Researcher: The target is an NAD(P)H-dependent oxidoreductase from Pseudomonadota, with this sequence: MITKQSIIEAYKWRHACKEFIAGQKISEEEIKFLLDTISLSPSSFGLQPYDVFVLSNQELLKELHPHMWGAQKQLFSASHVLMFAARKDVTVDDDYFHYVMRDIQQAPAEVVELYTGLVKEHQLREVKISESSRYLVEWAAKQAYIALGNLMTAAAMIAIDSCPVEGFISDEINQILLEHQVLDPEKYQIAVFCFLGYRLNEPVRPKTRRPIENLVKFIN

The starting design is a 63-residue minibinder: MTKEEEVEVFERLARKHHPDQSDAQIQELVRAFERGLGWIGTPLTESQVLSGMQAMAKKVFNL

Backbone model:
């Protein structure tokens, strides 16, 4: 077990890295480790209703660049570009749900049927997200963000920098990705990008955060 | 609910909603539910038990 202090130091060290050392690549071993942290992250019902795309096609990245206002320097300097894409319309009637239950979790038939009822009740009545494809995909995106948080933390613990980016124009990116046959916007919504690499410069501003007493409420 | 309460609620709802099924058929469904509870890590509400029961019954009773 690593120490509490080492973990906190990693959080202090990590920042949204806006520019990386171009040409300095994360090793295959370290990338595999980081991808494992995504795979081992929790999700609602264990569904992992998202996919992660590691983008290395330089022509594609050049086409995306004008539409990624939040990633102007990151995109060309990072070692790796990860795109988290949330799956649309993941309900109990969807093939993906049954794939996970039967093939991944290897649940017996009676368990699959029980879960069908439980997931349906949850999505329809408890949290009311099956009322709209929009709510469903945002729920899926929440699951991807858990994995994103774990990825960035694990990277920091081994001195790898990251930058999560929401600063992109969805319609423009979707069209390009569809034309390149990378992502079908009828089946996925882009949740977030994450850039990985090694910082070019140290951060110029200290971290600012809401005081814990402002952010956290104890209800006794 | 406790697992004992969940099984009791399950059986009650199964008999209420599927009165034409024999006792043996209802008990087979209840035993399947008991096996499935081993995969569930949290207590269930009555609404969850009802929804689970109906989904299981649809397949087991060919409804």
């Amino acid at each position: 077990m690593i120490t509490k202090q080492s973990i906190i130091e990693a959080y202090k060290w990590r920042h949204a890295c806006k520019e990386f050392i171009a040409g300095q690549k994360i090793s295959e071993e370290e990338i595999k480790f980081l991808l494992d942290t995504i795979s081992l992250s929790p999700s609602s019902f264990g569904l992992q209703p998202y996919d992660v795309f590691v983008l290395s096609n330089q022509e594609l990245l050049k086409e995306l660049h004008p539409h990624m206002w939040g990633a102007q320097k990151q995109l060309f300097s990072a070692s790796h570009v990860l795109m988290f894409a949330a799956r649309k319309d993941v309900t109990v009637d969807d093939d993906y749900f049954h794939y996970v239950m039967r093939d991944i979790q290897q649940a017996p038939a009676e368990v699959v049927e029980l879960y069908t009822g439980l997931v349906k009740e949850h999505q329809l009545r408890e949290v009311k997200i099956s009322e709209s494809s929009r709510y469903l995909v945002e729920w899926a995106a929440k699951q991807a963000y858990i994995a994103l948080g774990n990825l960035m933390t694990a990277a920091a613990m081994i001195a790898i920098d990251s930058c999560p980016v929401e600063g992109f124009i969805s319609d423009e990116i979707n069209q390009i990705l569809l034309e390149h046959q990378v992502l079908d916007p009828e089946k996925y919504q882009i949740a977030v990008f994450c850039f990985l690499g090694y910082r070019l410069n140290e951060p110029v501003r200290p971290k600012t955060r809401r005081p814990i007493e402002n952010l956290v409420k104890f209800i006794n | 609910m406790t697992k004992e309460e969940e099984v009791e609620v399950f059986e009650r709802l199964a008999r209420k909603h599927h009165p034409d099924q024999s006792d043996a058929q209802i008990q087979e469904l209840v035993r399947a539910f008991e096996r499935g509870l081993g995969w569930i890590g949290t207590p269930l509400t009555e609404s969850q038990v009802l929804s689970g029961m109906q989904a299981m019954a649809k397949k087991v009773f060919n409804l």

Where does it sit on the target?

Modeller: On a mostly helical stretch from Gln105 to Glu126, where hydrophobic Val111, Leu114, Tyr115 and Leu118 lie among several glutamates. Residues numbered above 100 are the target's, and all changes are in the binder. Every structure and outcome here is a computed prediction, untested by experiment.

Researcher: What happens with p.Leu44Phe and p.Thr45Tyr?

Modeller: In this binder loop, Leu44 rests against target Leu118, while Thr45 has no consistent contact. Computed binding goes down, so the start remains the running best. The mutant cannot be placed reliably; perhaps the loop has too little room for the added rings.

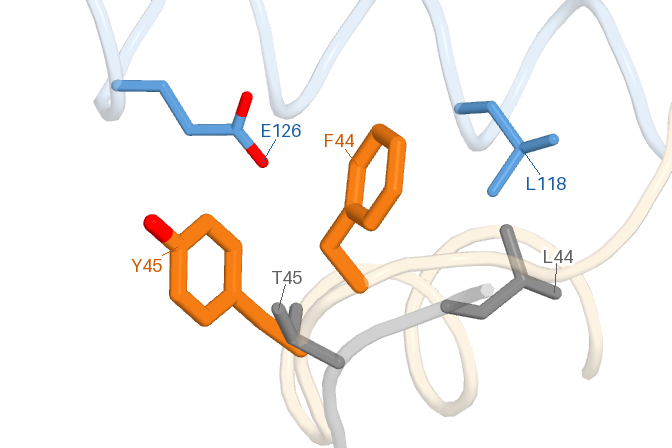
Changes p.Leu44Phe and p.Thr45Tyr near target Leu118 and Glu126, with old side chains gray, new ones orange and target residues blue. Here and below, any dashes link polar atoms that lie close in one sampled model; the discussion ignores those that don't recur across predictions.

Researcher: And p.Ile40Met with p.Gly52Met?

Modeller: Loop residue Ile40 lies against target Leu114 and Tyr115, and Gly52 in helix 3 grazes Glu113, Leu114 and Gly117. Computed binding holds about level, and neither change is kept. Met40 retains both partners, Met52 meets Leu114, Gly117 and Leu118, and binder Met56 trades Glu113 for Glu110. Binder Leu44 loses Leu118, so gains and losses may cancel.

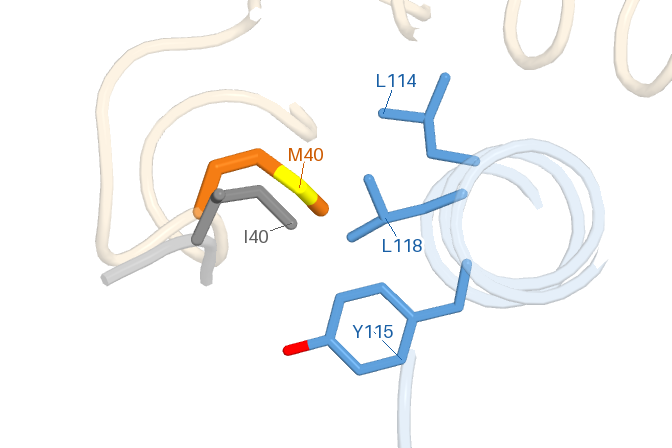
Change p.Ile40Met beside target Leu114, Tyr115 and Leu118.

Researcher: What about p.Ala32Leu with p.Leu44Phe?

Modeller: Ala32 in helix 2 only brushes target Glu110, and Leu44 contacts Leu118. This pair sends computed binding down, with no dependable placement. Both mutants containing Phe44 lose ground, which casts suspicion on the ring without isolating it.

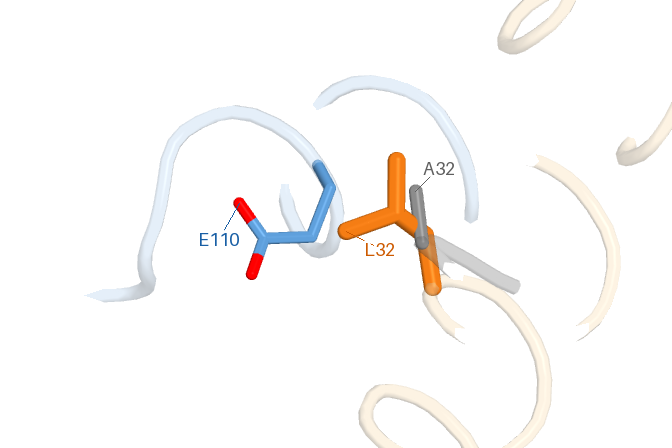
Change p.Ala32Leu next to target Glu110.

Researcher: How do p.Phe33Val and p.Ala55Ser fare?

Modeller: Phe33 in helix 2 presses on target Leu114, while Ala55 in helix 3 skims Glu113 and Gly117. Computed binding goes down, and the binder's position becomes uncertain. Valine may be too short to cover Leu114, though this pair cannot separate the two changes.

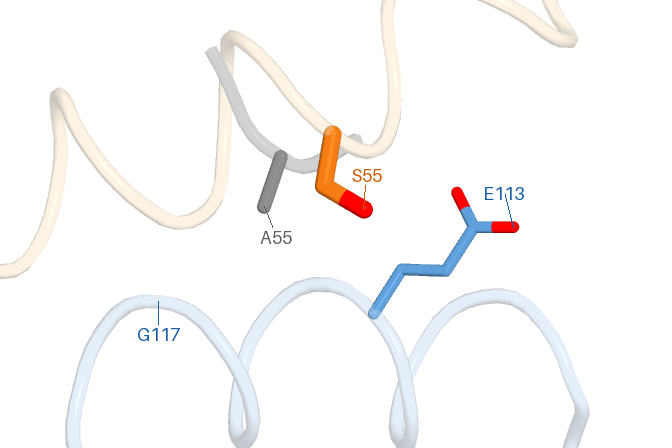
Change p.Ala55Ser with target Glu113 and Gly117.

Researcher: What does p.Gly36Ala do?

Modeller: Gly36, in helix 2, hardly reaches target Val111 and Leu114. Computed binding goes up sharply, making this mutant the running best. Ala36 nestles against Glu110, Val111 and Leu114. Its methyl group probably fills a gap over the hydrophobic patch, and alanine also favors a helix more than glycine does.

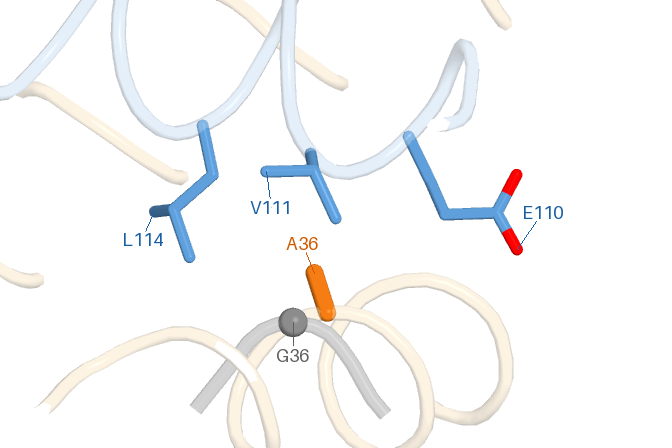
Change p.Gly36Ala facing target Glu110, Val111 and Leu114.

Researcher: With Ala36 in place, what about p.Gln48Phe and p.Lys59Leu?

Modeller: Both are in helix 3. Gln48 touches target Leu118 and hydrogen-bonds to Glu126; Lys59 lies against Glu113, near the like charge of Arg102. Computed binding goes far down, and no reliable arrangement emerges. Phenylalanine cannot supply the hydrogen bond, a plausible cost, although Leu59 may contribute.

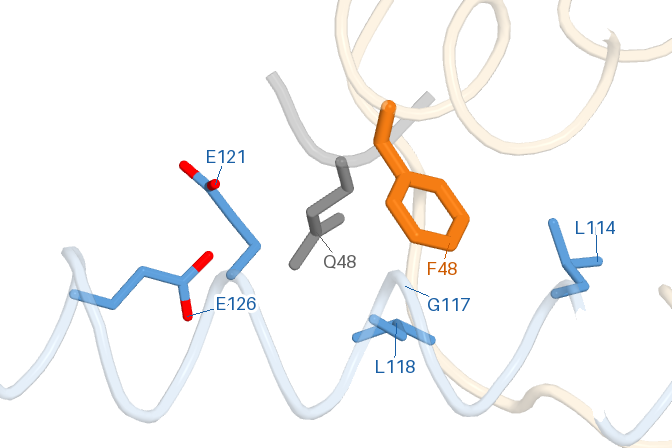
Change p.Gln48Phe near target Leu118, Glu121 and Glu126.

Researcher: And p.Ala32Trp with p.Lys59Tyr?

Modeller: Ala32 grazes target Glu110, and Lys59 contacts Glu113 near Arg102. Computed binding is about the same, so the running best stands. Trp32 lies on Ala109 and Glu110, and Tyr59 keeps Glu113. Both positions seem to have room for rings, but extra contact need not bring a benefit.

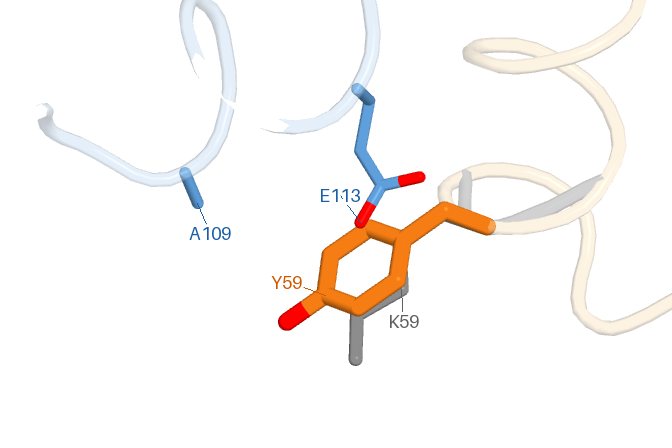
Change p.Lys59Tyr beside target Ala109 and Glu113.

Researcher: What about p.Lys59His alone?

Modeller: It replaces the same lysine, against target Glu113 and close to Arg102. Computed binding hardly moves, and Lys59 stays. Histidine still touches Glu113 without the like-charge pairing, suggesting that repulsion from Arg102 costs little.

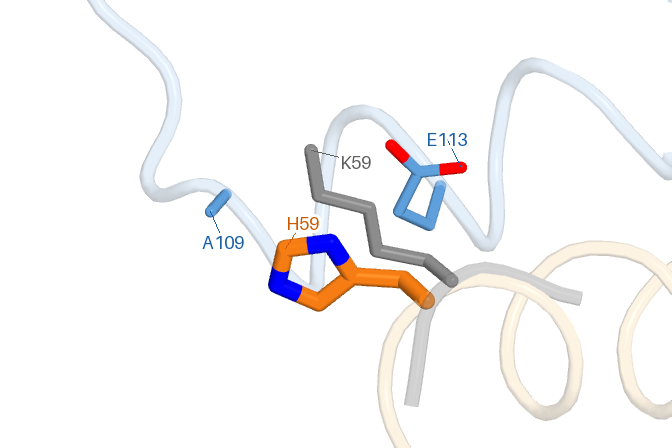
Change p.Lys59His beside target Ala109 and Glu113.

Researcher: What comes of p.Ile40Val and p.Ser51Ala?

Modeller: Ile40 contacts target Leu114 and Tyr115. Ser51, in helix 3, sits against Gly117 and Glu121 and hydrogen-bonds to the Gly117 backbone. Computed binding goes up, and both changes join the running best. Val40 keeps only Tyr115, while Ala51 keeps both neighbors without the hydrogen bond. The contacts don't explain the gain. Alanine may steady the helix, but either change could be responsible.

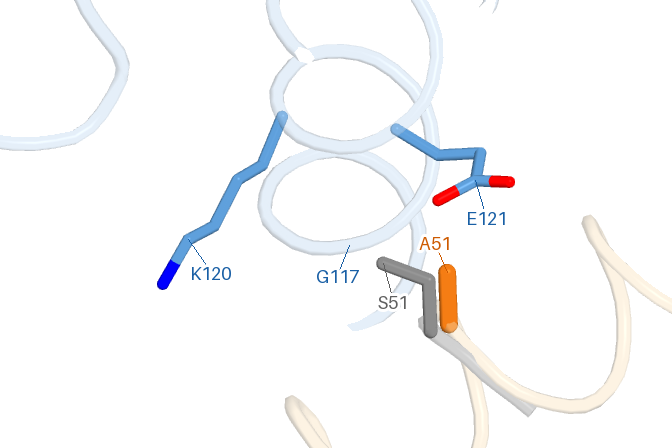
Change p.Ser51Ala with target Gly117, Lys120 and Glu121.

Researcher: How about p.Met56Tyr with p.Lys59Tyr?

Modeller: Met56 in helix 3 lies across target Glu113 and Leu114, and Lys59 touches Glu113. Computed binding goes down steeply, leaving no trustworthy placement. Since Tyr59 is tolerated alongside Trp32, the likelier cause is swapping flexible methionine for a rigid ring.

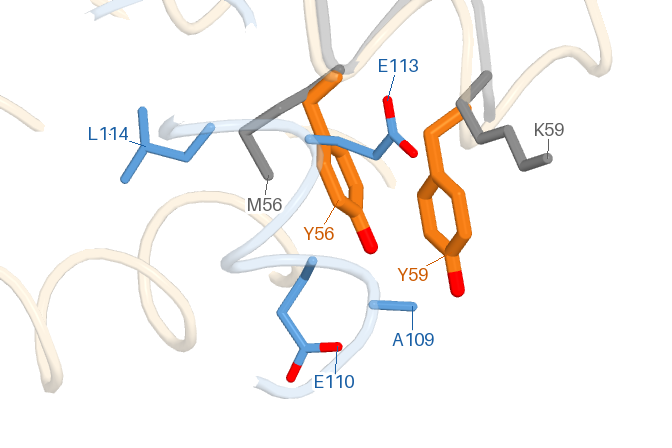
Changes p.Met56Tyr and p.Lys59Tyr, laid onto the earlier design's pose, near target Ala109, Glu110, Glu113 and Leu114.

Researcher: And p.Ala32Asn with p.Met56Tyr?

Modeller: Ala32 brushes target Glu110, and Met56 covers Glu113 and Leu114. Again computed binding goes far down. Asn32 still only brushes Glu110, while Tyr56 keeps methionine's partners and adds Glu110, including a hydrogen bond to its backbone. Those contacts don't account for the loss, but Tyr56 is common to both mutants and may fit poorly.

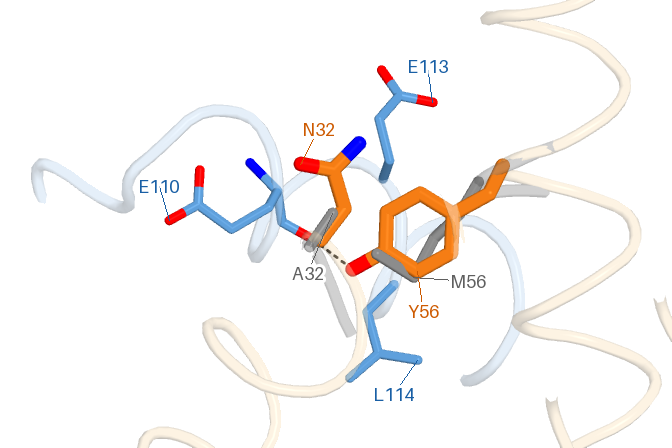
Changes p.Met56Tyr and p.Ala32Asn with target Glu110, Glu113 and Leu114.

Researcher: What happens with p.Phe33Val and p.Trp39Phe?

Modeller: Phe33 meets target Leu114. Trp39, also in helix 2, spans Ala107, Pro108 and Val111, and its backbone hydrogen-bonds to Tyr115. The pair takes computed binding down a long way, and the complex is too uncertain to read. Shrinking both aromatics probably sacrifices hydrophobic burial, though their shares are unknown.

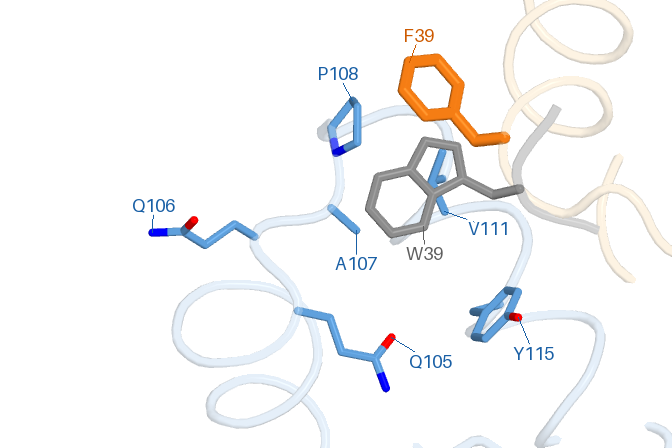
Change p.Trp39Phe near target Ala107, Pro108, Val111 and Tyr115.

Researcher: What about p.Ser47His with p.Ala51Ile?

Modeller: Ser47 in helix 3 just reaches target Glu121, and Ala51 rests on Gly117 and Glu121. Computed binding goes down heavily. His47 touches and hydrogen-bonds to Glu121, and Ile51 keeps alanine's partners. Elsewhere, however, binder Val40 loses Tyr115, Leu44 loses Leu118, and Gln48 loses its bond to Glu126. The added bulk may lever that part of the binder away.

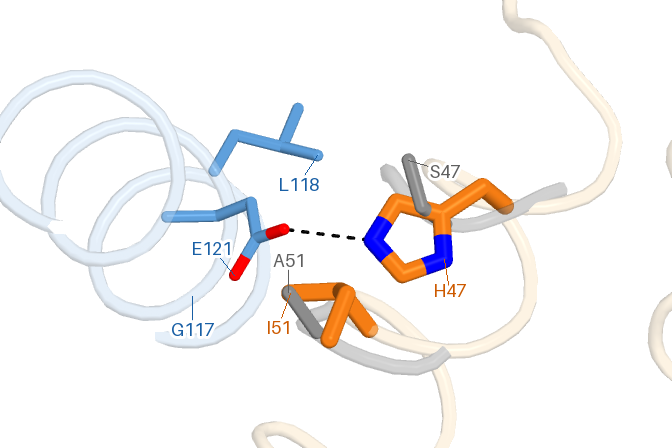
Changes p.Ala51Ile and p.Ser47His facing target Gly117, Leu118 and Glu121.

Researcher: And p.Val40Leu with p.Gln48His?

Modeller: Val40 touches target Tyr115, and Gln48 hydrogen-bonds to Glu126. Computed binding goes down by a wide margin. Leu40 reaches Leu114, Tyr115 and Leu118, and His48 touches Leu118 while still bonding to Glu126. But the backbone of binder Trp39 loses its hydrogen bond to Tyr115, so accommodating either replacement may shift the loop unfavorably.

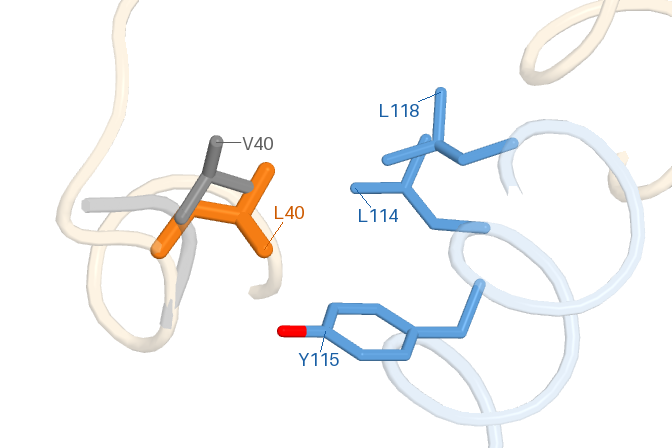
Change p.Val40Leu beside target Leu114, Tyr115 and Leu118.

Researcher: How do p.Gln21Arg and p.Val60Ala fare?

Modeller: Neither Gln21, in a loop, nor Val60, in helix 3, has a lasting contact with the target. Computed binding goes up, and this mutant becomes the running best. The new residues make no regular contact either, so the interface offers no explanation. An effect on the binder's fold or overall charge is possible.

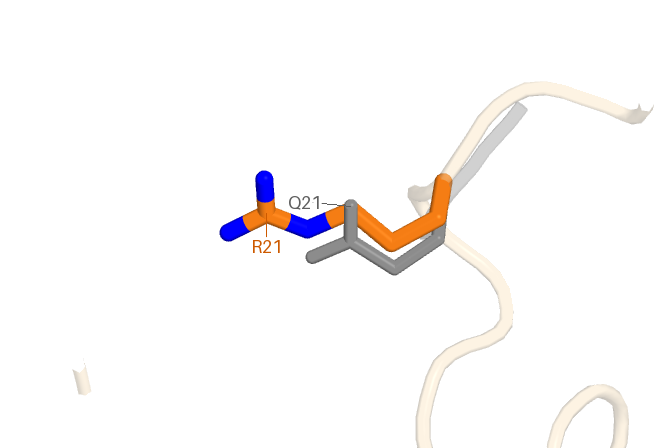
Change p.Gln21Arg, with no target residue close enough to draw.

Researcher: What do p.Arg35Glu and p.Ala55Gly do?

Modeller: Arg35 in helix 2 forms a salt bridge with target Glu110, and Ala55 now rests on Thr116. Computed binding goes down sharply. Glu35 puts a negative charge beside Glu110, Gly55 only skims Glu113, Thr116 and Gly117, and binder Ala51 loses Gly117. Charge repulsion and a looser helix could both contribute.

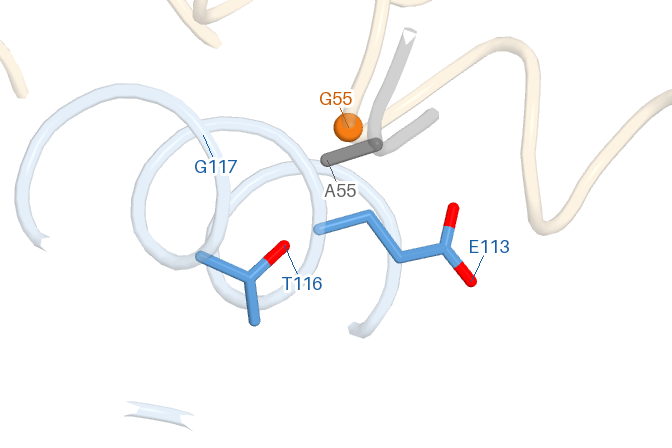
Change p.Ala55Gly with target Glu113, Thr116 and Gly117.

Researcher: And p.Met56Asp?

Modeller: Met56 lies on target Glu113 and Leu114. With this single change, computed binding goes far down, and the binder has no well-defined position. Aspartate probably fails to cover Leu114 while bringing a negative charge close to Glu113.

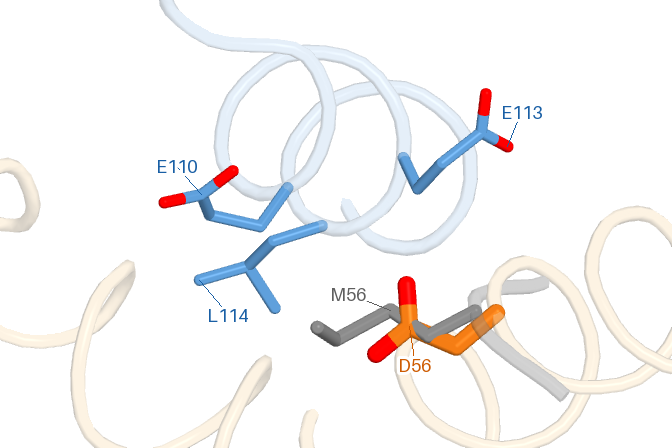
Change p.Met56Asp near target Glu110, Glu113 and Leu114.

Researcher: What about p.Ala55Ser alone?

Modeller: Ala55 contacts target Thr116. Computed binding is essentially unchanged, so alanine stays. Ser55 hydrogen-bonds to the backbone of Glu113 and Gly117, perhaps just repaying the cost of burying a hydroxyl. This tolerance points to p.Phe33Val as the problem in their earlier pairing, although the surrounding design differs.

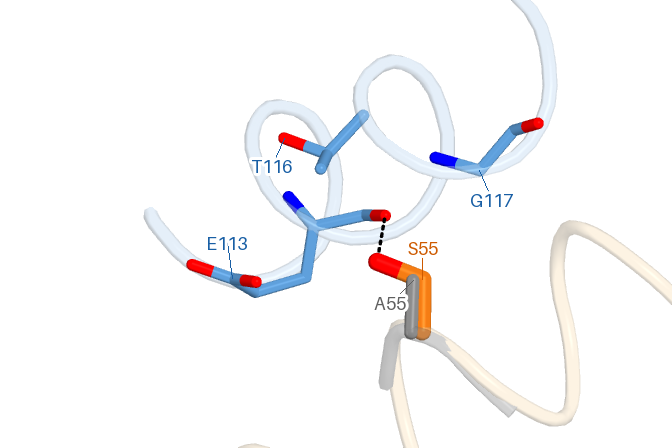
Change p.Ala55Ser with target Glu113, Thr116 and Gly117.

Researcher: Which design is best overall?

Modeller: The one carrying p.Gln21Arg, p.Gly36Ala, p.Ile40Val, p.Ser51Ala and p.Val60Ala: MTKEEEVEVFERLARKHHPDRSDAQIQELVRAFERALGWVGTPLTESQVLAGMQAMAKKAFNL

Its computed binding is far above the start's, and its interface is predicted with confidence.

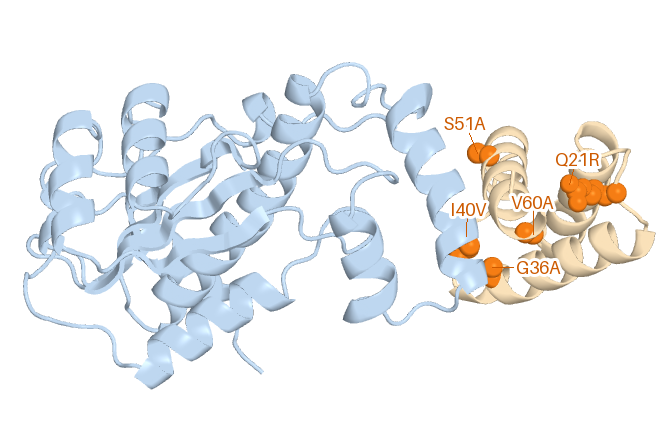
The whole final complex, with the target pale blue, the binder pale orange and side chains that differ from the start as orange spheres.

Researcher: So what does this target want from a binder?

Modeller: The predictions favor a close hydrophobic fit along the target helix. Binder Phe33 and Met56 cover Leu114, Trp39 covers Ala107, Pro108 and Val111, Val40 meets Tyr115, and Leu44 meets Leu118. Small side chains suit the close approaches: alanine at 36, the clearest single gain, alanine at 51, and alanine or serine at 55. Around them, binder Arg35 offers a positive charge to Glu110, and Gln48 a hydrogen bond to Glu126. Positions 32 and 59 appear more permissive.

The predictions argue against aspartate at 56. Less certainly, because the evidence comes from paired changes, they also disfavor an acid at 35, rings at 44, 48 or 56, smaller residues at 33 and 39, leucine at 40, glycine at 55, and added bulk at 47 and 51. They favor side chains that fit the available space while preserving the neighboring contacts.